# Design review: an antibody Fv against an ArnR1-like protein

The target is an ArnR1-like winged helix-turn-helix domain-containing protein from Alphaproteobacteria.

Target sequence: MEDRFSIADRYILTMRIIQPARVQDVLRAYAEMWDVKEDDRLKDVIYSLHEKMREDGLLVDVRKGTYLLTAKGMEIAARFIKEREIDNRRLFLMKRQRRLYQ

Starting Fv: VH: QVQLVQSGAEVKKPGASVKVSCKASGYTFTDGDISWVRQAPGQGIEWMGWISAALGFTNYAQKVQGRVTMTTDRSTSTAYMDLRSLRSDDTAVYYCAREVYIFNSVTGSYILLDVWGQGTTVTVSS VL: DVVMTQSPLSLPVTLGQPASISCRSSQSLLSKYGNNRLNWFQQRPGQSPRRLIYKVSNRASGVPDRFSGSGSGTDFTLKISRVEAEDVGFYYCMQSLFLPPTFGGGTKVEIK

This is the structural model for those sequences.
């Protein structure tokens, strides 16, 4: 009944939903998807995590400052999406957040 | 059963270093993150920092920035906290705790420190 | 960081009587989705803390219904309707809306 997400899981799932995206888009979407305060502390964490994801080969730059998950990143995201499909309410909110960033 | 088991008590002199271990079992180590907190005698709980088990990414409290290093060893499912340049006010019980975002379809979602280690007493005296 | 202030610091209680612990935050803990991100932990003597209540009023698994939480915004309360001997120890509130998560200073519950 309870699903558990590390911060790495949460970043990857956020990017999966909103990609292609800039890191500032991930910050805003993350705050909304995971119900945490968008502030300078979260910004520092998300920006650092973004760089770590790049270093680990989970992100690819499709144009300056705009990223997609690599094939490796997409495989990781696929584990989380399937395991978490039972919460249709969260998926609905993710779709709304995606529209807001277009 | 999810369990975090910490290394034993330490007595140190000012200026020394201490490295506390936190061995995880009962879950996939990379599915959660590890937070480190401490509790000085007669005081509340103070957050020291946090490490992503999956990535090795860290975030430290300003109060200990520059003196602390947090690491993980994925092959042994163990997190470490190394605190250097010890002072008498570093005397405390140090805890590791698993930090996760919990999704519950009935009660909603939340972030919490859901499993705690037993604590490691570090005493710094001259 | 968000400052969490608990009162009282020490709470001697007679067995079978109610206990009430207050927690105040320096910023509102009301999330965008209408949830207050306030948690309570119990630390019995010689043990590590355990979660007691999350999102103000939801009891964690295995927590007796004599424990209840209430409040919103910046002011929150933990109540024990009838204190039992096993309830002795420290109680901490913790906010989980802002990074880093932060704790109250603790309240020691003890039997008179």
């Amino acid at each position: 009944m309870e699903d558990r997400f590390s911060i790495a899981d949460r970043y990857i799932l956020t990017m999966r939903i909103i990609q292609p995206a800039r890191v500032q888009d991930v910050l805003r979407a993350y705050a909304e998807m995971w119900d945490v305060k968008e502030d300078d502390r979260l910004k520092d964490v998300i920006y650092s995590l973004h760089e770590k994801m790049r270093e680990d080969g989970l992100l690819v730059d499709v144009r300056k400052g705009t990223y997609l998950l690599t094939a490796k990143g997409m495989e990781i995201a696929a584990r989380f999406i399937k395991e978490r499909e039972i919460d249709n309410r969260r998926l609905f909110l993710m779709k709304r957040q995606r529209r807001l960033y277009q | 059963q999810v369990q975090l088991v910490q290394s034993g008590a330490e007595v140190k002199k000012p200026g020394a270093s201490v490295k506390v271990s936190c061995k995880a079992s009962g879950y996939t180590f990379t599915d959660g993150d590890i937070s480190w907190v401490r509790q000085a005698p007669g005081q509340g709980i103070e957050w020291m920092g946090w490490i992503s088990a999956a990535l090795g990414f860290t975030n430290y409290a300003q109060k200990v920035q520059g003196r602390v290093t947090m690491t993980t060893d994925r092959s042994t499912s163990t997190a470490y906290m190394d605190l250097r340049s010890l002072r008498s006010d570093d005397t405390a019980v140090y805890y590791c705790a698993r930090e996760v975002y919990i999704f519950n379809s009935v009660t909603g979602s939340y972030i919490l420190l859901d499993v705690w280690g037993q604590g490691t007493t570090v005493t710094v005296s001259s | 960081d968000v400052v969490m202030t608990q009162s009282p610091l020490s709470l001697p209680v007679t067995l079978g009587q109610p206990a009430s612990i207050s927690c105040r935050s320096s910023q509102s803990l009301l999330s965008k989705y209408g949830n207050n991100r306030l948690n309570w932990f119990q630390q019995r003597p010689g043990q590590s803390p355990r979660r007691l209540i999350y999102k103000v009023s939801n009891r964690a698994s295995g927590v007796p219904d004599r424990f209840s939480g209430s409040g919103s915004g910046t002011d929150f309360t933990l109540k024990i309707s009838r204190v039992e001997a096993e309830d002795v120890g420290f109680y901490y509130c913790m906010q989980s809306l802002f990074l880093p998560p932060t704790f109250g200073g603790g309240t020691k519950v003890e039997i008179k």

All structures and binding outcomes here are computed rather than measured.

## HC CDR2 and LC CDR1 against the target's helices

Step 1 makes F57V in the heavy chain (HC; the light chain is LC, and each is numbered sequentially). The binder bearing it is predicted to stick to the target better than the starting design. HC Phe57 lies against target Val45, Ser48 and Leu49, whereas valine meets Ser48, Leu49 and Lys52. HC Trp50 and HC Asn59 take over contact with target Val45, which LC Leu99 gives up. HC Asn59 also gains a hydrogen bond to target Arg41, while the HC Leu55 backbone loses its bond to target Lys52. A smaller nonpolar side chain may let its neighbours settle closer to the helix. This variant becomes the parent sequence.

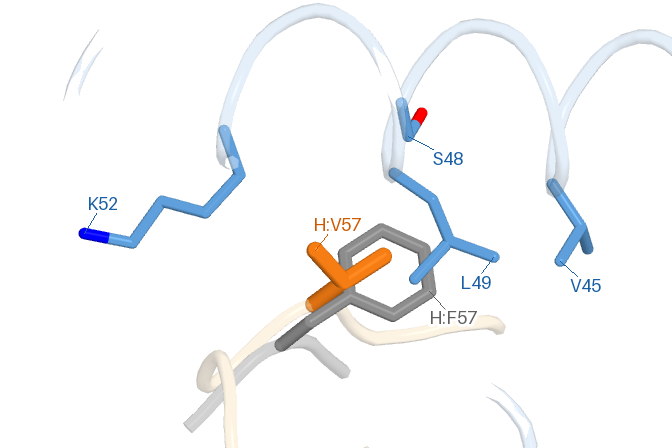
HC F57V beside target Val45, Ser48, Leu49 and Lys52, with the old side chain gray, the new one orange and the target's residues blue. Here and below, any dashes link polar atoms that lie close in one sampled model; the description keeps to bonds found in a majority of the models.

Step 2 pairs LC K32R with LC N35S. Carrying both, the binder is expected to attach more firmly. LC Lys32 forms a salt bridge with target Glu32; arginine instead rests against that residue and hydrogen-bonds to the target Ala31 backbone. LC position 35 only grazes target Asp35, before and after. Hydrogen bonds from LC Tyr33 to target Glu32 and from LC Arg37 to the target Asp35 backbone disappear. Arginine's longer reach may help, but neither mutation is tested alone. Both are carried forward.

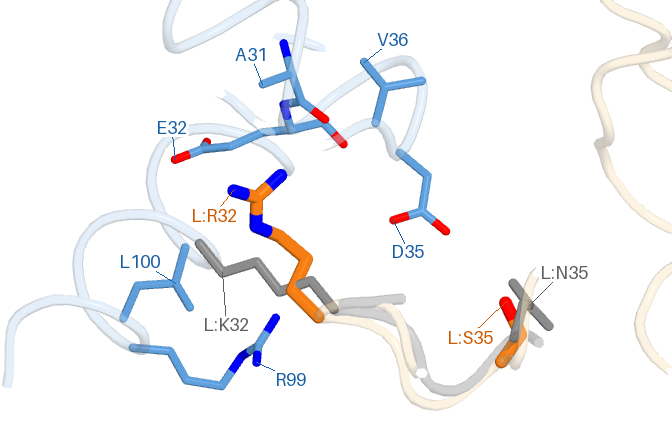
LC K32R and LC N35S near target Ala31, Glu32, Asp35 and Val36.

Step 3 introduces HC V57Q. By prediction, this binder should bind far less avidly than the parent sequence. Valine sits against target Ser48, Leu49 and Lys52, but the glutamine variant cannot be placed reliably, so its contacts are unknown. Since phenylalanine and valine are both accommodated, a polar amide probably suits the surface around target Leu49 poorly. Valine stays.

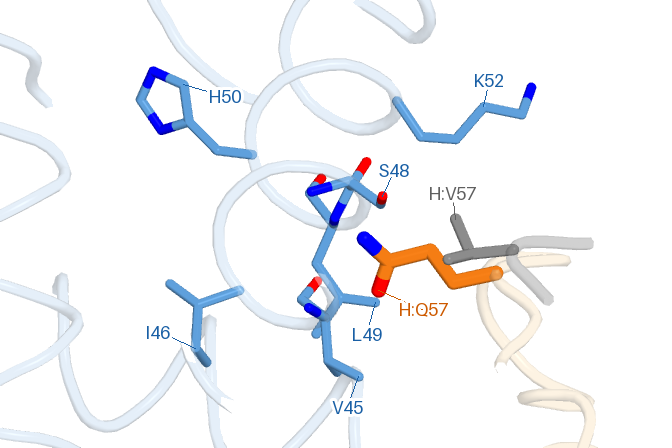
HC V57Q laid onto the parent's pose, with target Val45, Ser48, Leu49 and Lys52.

## HC CDR3 along the target's N-terminal segment

Step 4 tries HC F103W. Should it be adopted, the target is predicted to be held about equally tightly. Either residue makes a main-chain hydrogen bond with the backbone of target Asp3, and the larger ring appears to add little in this setting. The parent sequence is unchanged.

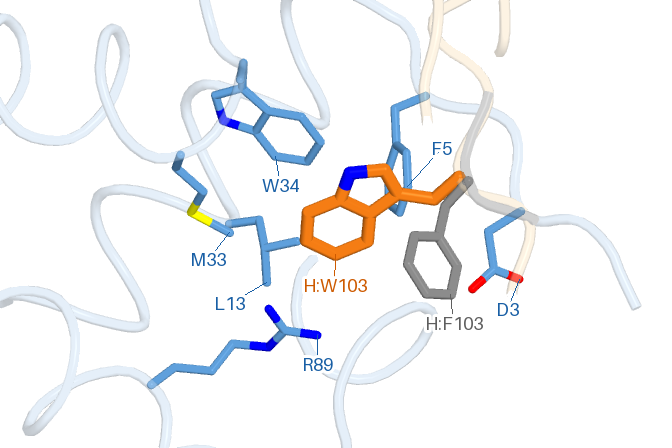
HC F103W among target Asp3, Phe5, Trp34 and Arg89.

In step 5, the binder bearing HC I102V is modelled as sticking about as well as the parent sequence. Valine keeps isoleucine's contacts with target Glu2 and Arg4, suggesting that the extra carbon contributes little. The mutation is not adopted at this step.

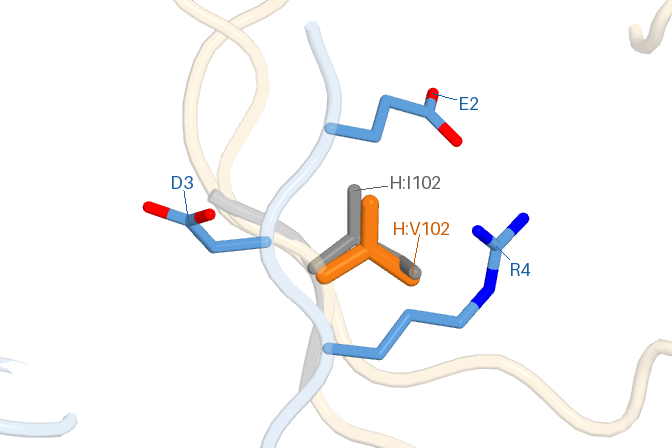
HC I102V beside target Glu2, Asp3 and Arg4.

Step 6 makes HC I102P. Carrying it, the binder is expected to attach far less firmly. Isoleucine touches target Glu2 and Arg4, while proline yields no trustworthy complex. The flanking HC Tyr101 and HC Phe103 pair with the target backbone at Phe5 and Asp3, so proline's constrained ring may distort the stretch that supports this pairing. The mutation is dropped.

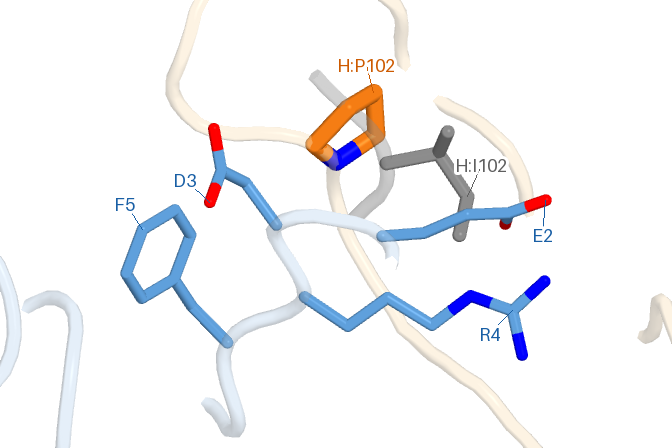
HC I102P with target Glu2, Asp3, Arg4 and Phe5.

## Around the target's Asp35–Lys37 loop and Ser6–Arg10

Step 7 combines LC S35H and LC F98W. This binder is computed to bind about as avidly as the parent sequence. Histidine, like serine, hardly reaches target Asp35, and tryptophan leans on target Lys37 as phenylalanine does. The added bulk seems to find no new partner, and neither mutation is kept.

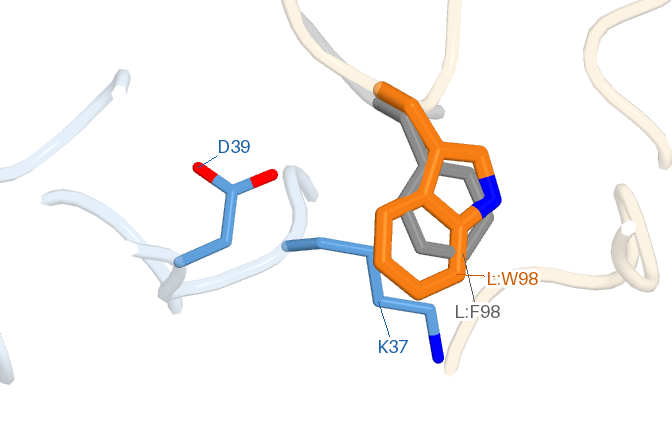
LC F98W next to target Lys37 and Asp39.

Step 8 brings HC D33K, HC A54Q, HC I111E and LC L97I. Should they be adopted, the predicted hold on the target is much weaker. In the parent sequence, HC Asp33 nestles against target Ser6 and Ile7 and hydrogen-bonds to the Ile7 backbone. HC Ala54 skims target Ala8, HC Ile111 skims target Arg10 and Val36, and LC Leu97 pairs with the target Lys37 backbone. The variant has no dependable model. Aspartate suits the exposed backbone amides at the start of a helix, whereas lysine cannot accept their hydrogen bonds and would bring positive charge near target Arg10. That is a plausible cause, though it is not isolated. The set is discarded.

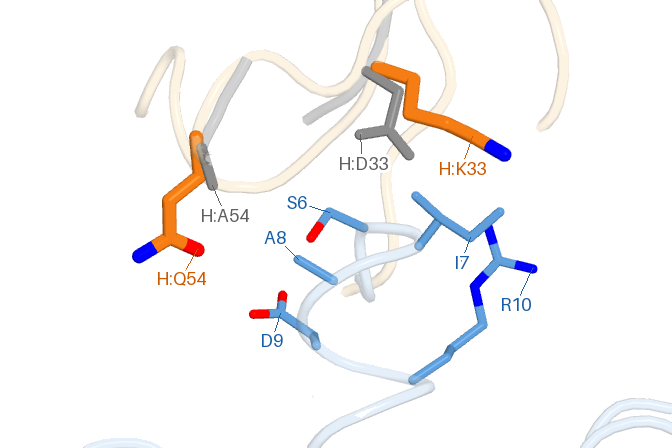
HC D33K and HC A54Q laid onto the parent's pose, with target Ser6, Ile7, Ala8 and Arg10.

In step 9, the binder bearing HC Y101L and HC N104R is predicted to stick worse than the parent sequence. Leucine retains tyrosine's backbone bond to target Phe5 and its contacts with target Arg10 and Trp34, but loses the packing against Phe5. Arginine turns a marginal contact with target Glu2 into a salt bridge, and HC Phe103 gains contact with target Arg89. The lost aromatic packing may outweigh these gains, although either mutation could be responsible. Neither is kept.

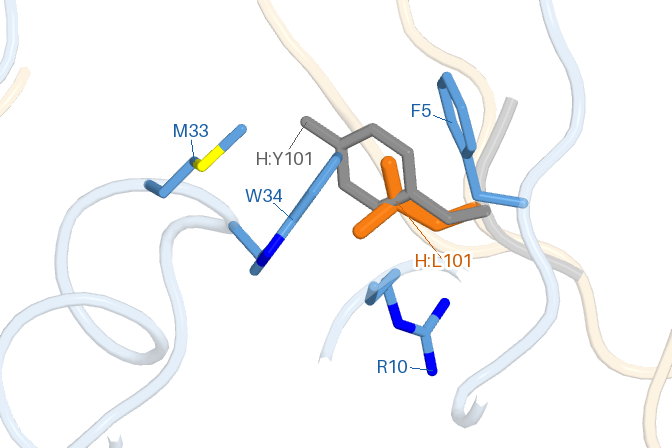
HC Y101L among target Phe5, Arg10, Met33 and Trp34.

Step 10 tests LC L97I alone. Carrying it, the binder is expected to attach with roughly equal firmness. Isoleucine preserves the backbone bond and packing with target Lys37 and also touches target Asp35 and Val36, to no evident benefit. This suggests that the loss in step 8 stems from the HC mutations. Leucine stays.

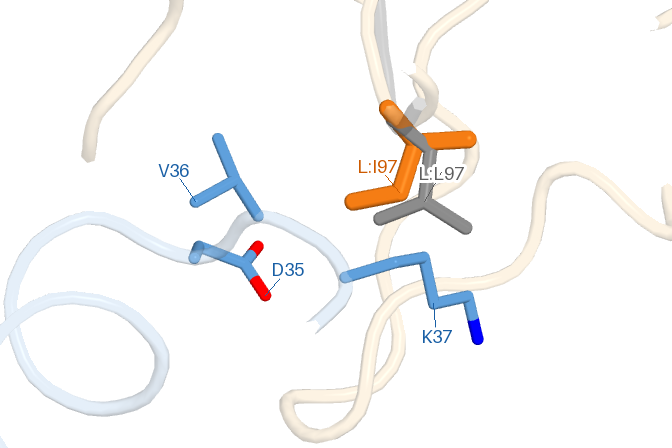
LC L97I against target Asp35, Val36 and Lys37.

## The surface around target Phe5, Trp34 and Glu32

Step 11 combines HC V100F, HC I102V, HC F103W and LC S31K. By prediction, this binder should bind more avidly than the parent sequence. HC Phe100 presses against target Arg4 and Phe5, which valine scarcely reaches. HC Val102 keeps contact with target Glu2 but not Arg4. HC Trp103 trades the backbone bond with target Asp3 for a seat among target Phe5, Trp34, Arg89 and Phe92. LC Lys31 replaces serine's hydrogen bond to target Asp35 with one to the target Ala31 backbone, and forms a salt bridge with target Glu32.

Nearby, HC Tyr101 shifts its packing from target Phe5 and Trp34 to Val36, and HC Ser109 engages target Trp34 and Asp35. HC I102V and HC F103W are each neutral alone, so the gain presumably needs at least one of the other mutations, or arises from the combination. All four enter the parent sequence.

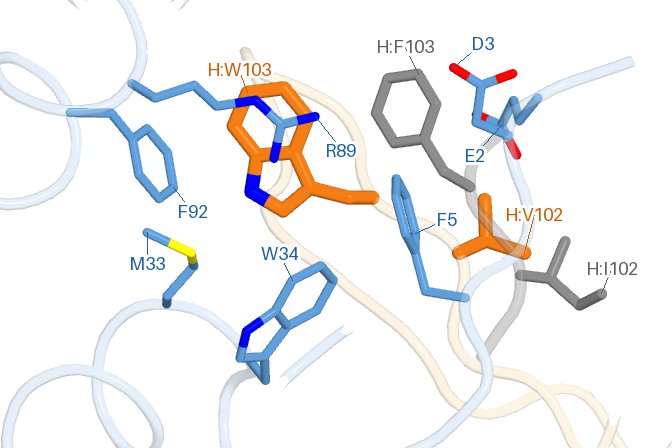
HC F103W and HC I102V with target Glu2, Phe5, Trp34, Arg89 and Phe92.

Step 12 makes HC D33E, HC V102P, HC W103E and LC L97P. Should these be adopted, the target is expected to be held far more weakly. The parent residues contact target Ser6 and Ile7, Glu2, the Phe5 aromatic cluster, and Val36 and Lys37, respectively; the variant gives no credible arrangement to compare. Proline at HC 102 is already costly alone in step 6. Glutamate at HC 103 also removes a large ring, and proline at LC 97 may disturb backbone pairing, but their shares cannot be separated. None is kept.

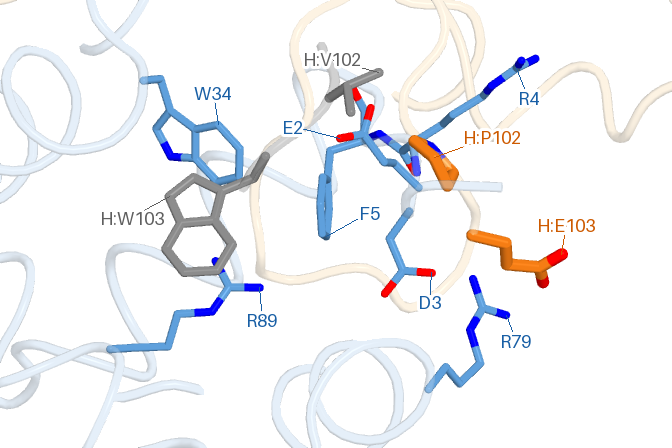
HC W103E and HC V102P laid onto the parent's pose, with target Glu2, Phe5, Trp34 and Arg89.

In step 13, the binder bearing HC D33E, HC V102I, HC W103I and LC R32S is modelled as sticking far worse than the parent sequence. HC Glu33 keeps aspartate's contacts and adds a salt bridge to target Arg10, while HC Ile102 regains target Arg4. HC Ile103 recovers the backbone bond to target Asp3 and still touches Phe5 and Trp34, but loses Arg89 and Phe92. LC position 32 remains peripheral. Elsewhere, HC Phe100 loses target Phe5, HC Asn104 loses its bond to target Glu2, and HC Tyr101 exchanges target Val36 for Trp34 and Asp35. Poorer filling of the aromatic cluster is one possible explanation; the new salt bridge evidently does not rescue the set. The parent sequence stands.

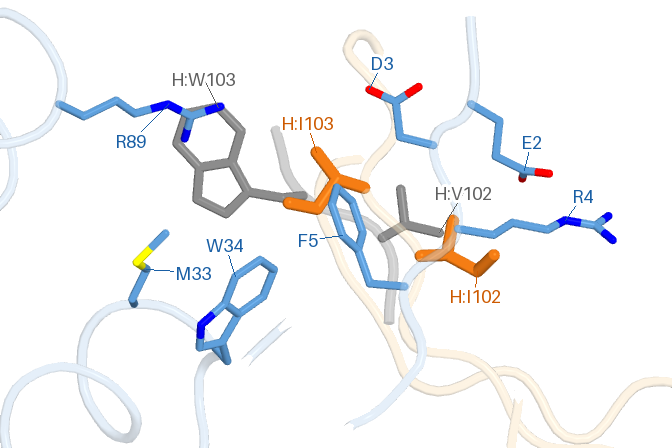
HC W103I and HC V102I with target Glu2, Asp3, Arg4, Phe5 and Trp34.

Step 14 pairs HC N59H with HC Y101R. Carrying them, the binder is predicted to attach much less firmly. In the parent sequence, HC Asn59 touches target Val45, and HC Tyr101 lies against target Arg10 and Val36 while bonding to the Phe5 backbone. The variant's placement is too uncertain to read. Arginine could be repelled by target Arg10, and both steps that replace this tyrosine lose ground, though each includes a second mutation. The pair is dropped.

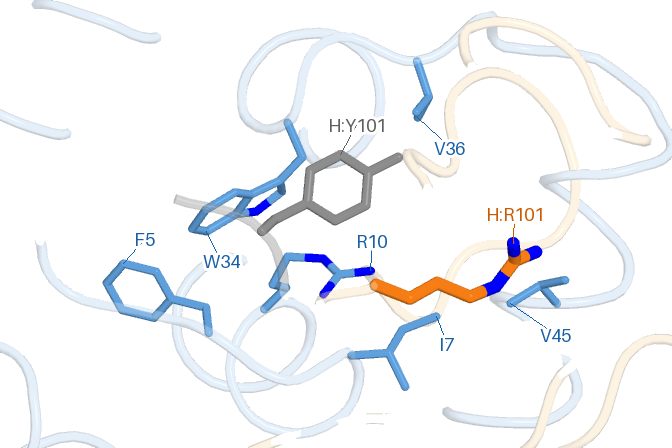
HC Y101R laid onto the parent's pose, with target Phe5, Arg10, Trp34 and Val36.

Step 15 introduces HC S109E, HC Y110R, HC L112F and LC Y33F. This binder is computed to bind far less avidly than the parent sequence. Beforehand, HC Ser109 hydrogen-bonds to target Trp34 and Asp35, HC Tyr110 to target Glu2, and LC Tyr33 to target Glu32 and the Arg96 backbone; HC Leu112 rests on target Arg4. No reliable structure shows what replaces these contacts. Glutamate may be repelled by target Asp35, and phenylalanine at LC 33 lacks tyrosine's hydroxyl, but the cause is unresolved. The mutations are not adopted.

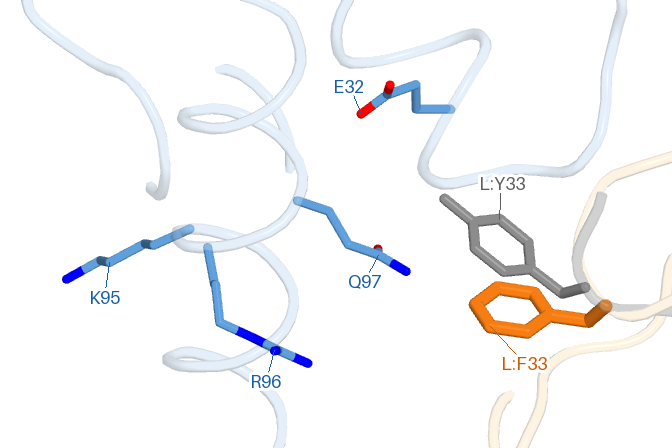
LC Y33F near target Glu32, Lys95, Arg96 and Gln97.

## The whole interface

The best design comes from step 11 and is predicted to bind far better than the start. It carries HC F57V, V100F, I102V and F103W, with LC S31K, K32R and N35S.

Final Fv: VH: QVQLVQSGAEVKKPGASVKVSCKASGYTFTDGDISWVRQAPGQGIEWMGWISAALGVTNYAQKVQGRVTMTTDRSTSTAYMDLRSLRSDDTAVYYCAREFYVWNSVTGSYILLDVWGQGTTVTVSS VL: DVVMTQSPLSLPVTLGQPASISCRSSQSLLKRYGSNRLNWFQQRPGQSPRRLIYKVSNRASGVPDRFSGSGSGTDFTLKISRVEAEDVGFYYCMQSLFLPPTFGGGTKVEIK

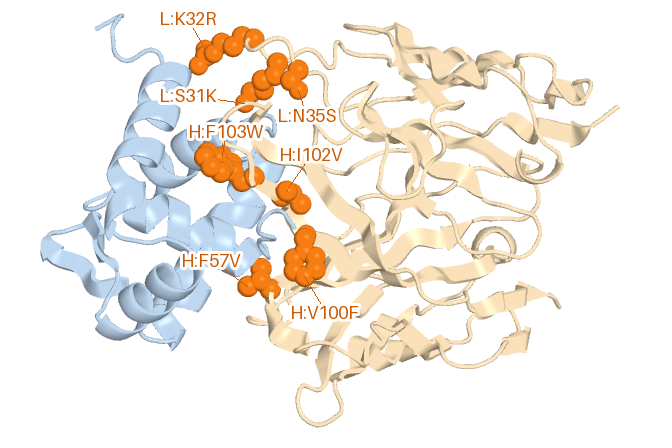
The final complex, with the target pale blue, the binder pale orange and side chains that differ from the start as orange spheres.

The predictions favor aromatic residues at HC 100, 101 and 103, covering target Arg4, Phe5, Arg10, Trp34 and Phe92, with valine or isoleucine at HC 102. They favor a small nonpolar side chain at HC 57, and retaining HC Asp33 against the target Ile7 backbone. Around target Glu32 and Asp35, the favored design uses cations and hydrogen-bond donors: LC Lys31, LC Tyr33, LC Arg37 and HC Ser109. Either leucine or isoleucine at LC 97 preserves pairing with target Lys37.

The clearest things to avoid are glutamine at HC 57 and proline at HC 102. On the weaker evidence of combined mutations, the predictions also disfavor lysine at HC 33, nonaromatic residues at HC 101 or 103, and removing the hydroxyls at HC 109, HC 110 and LC 33.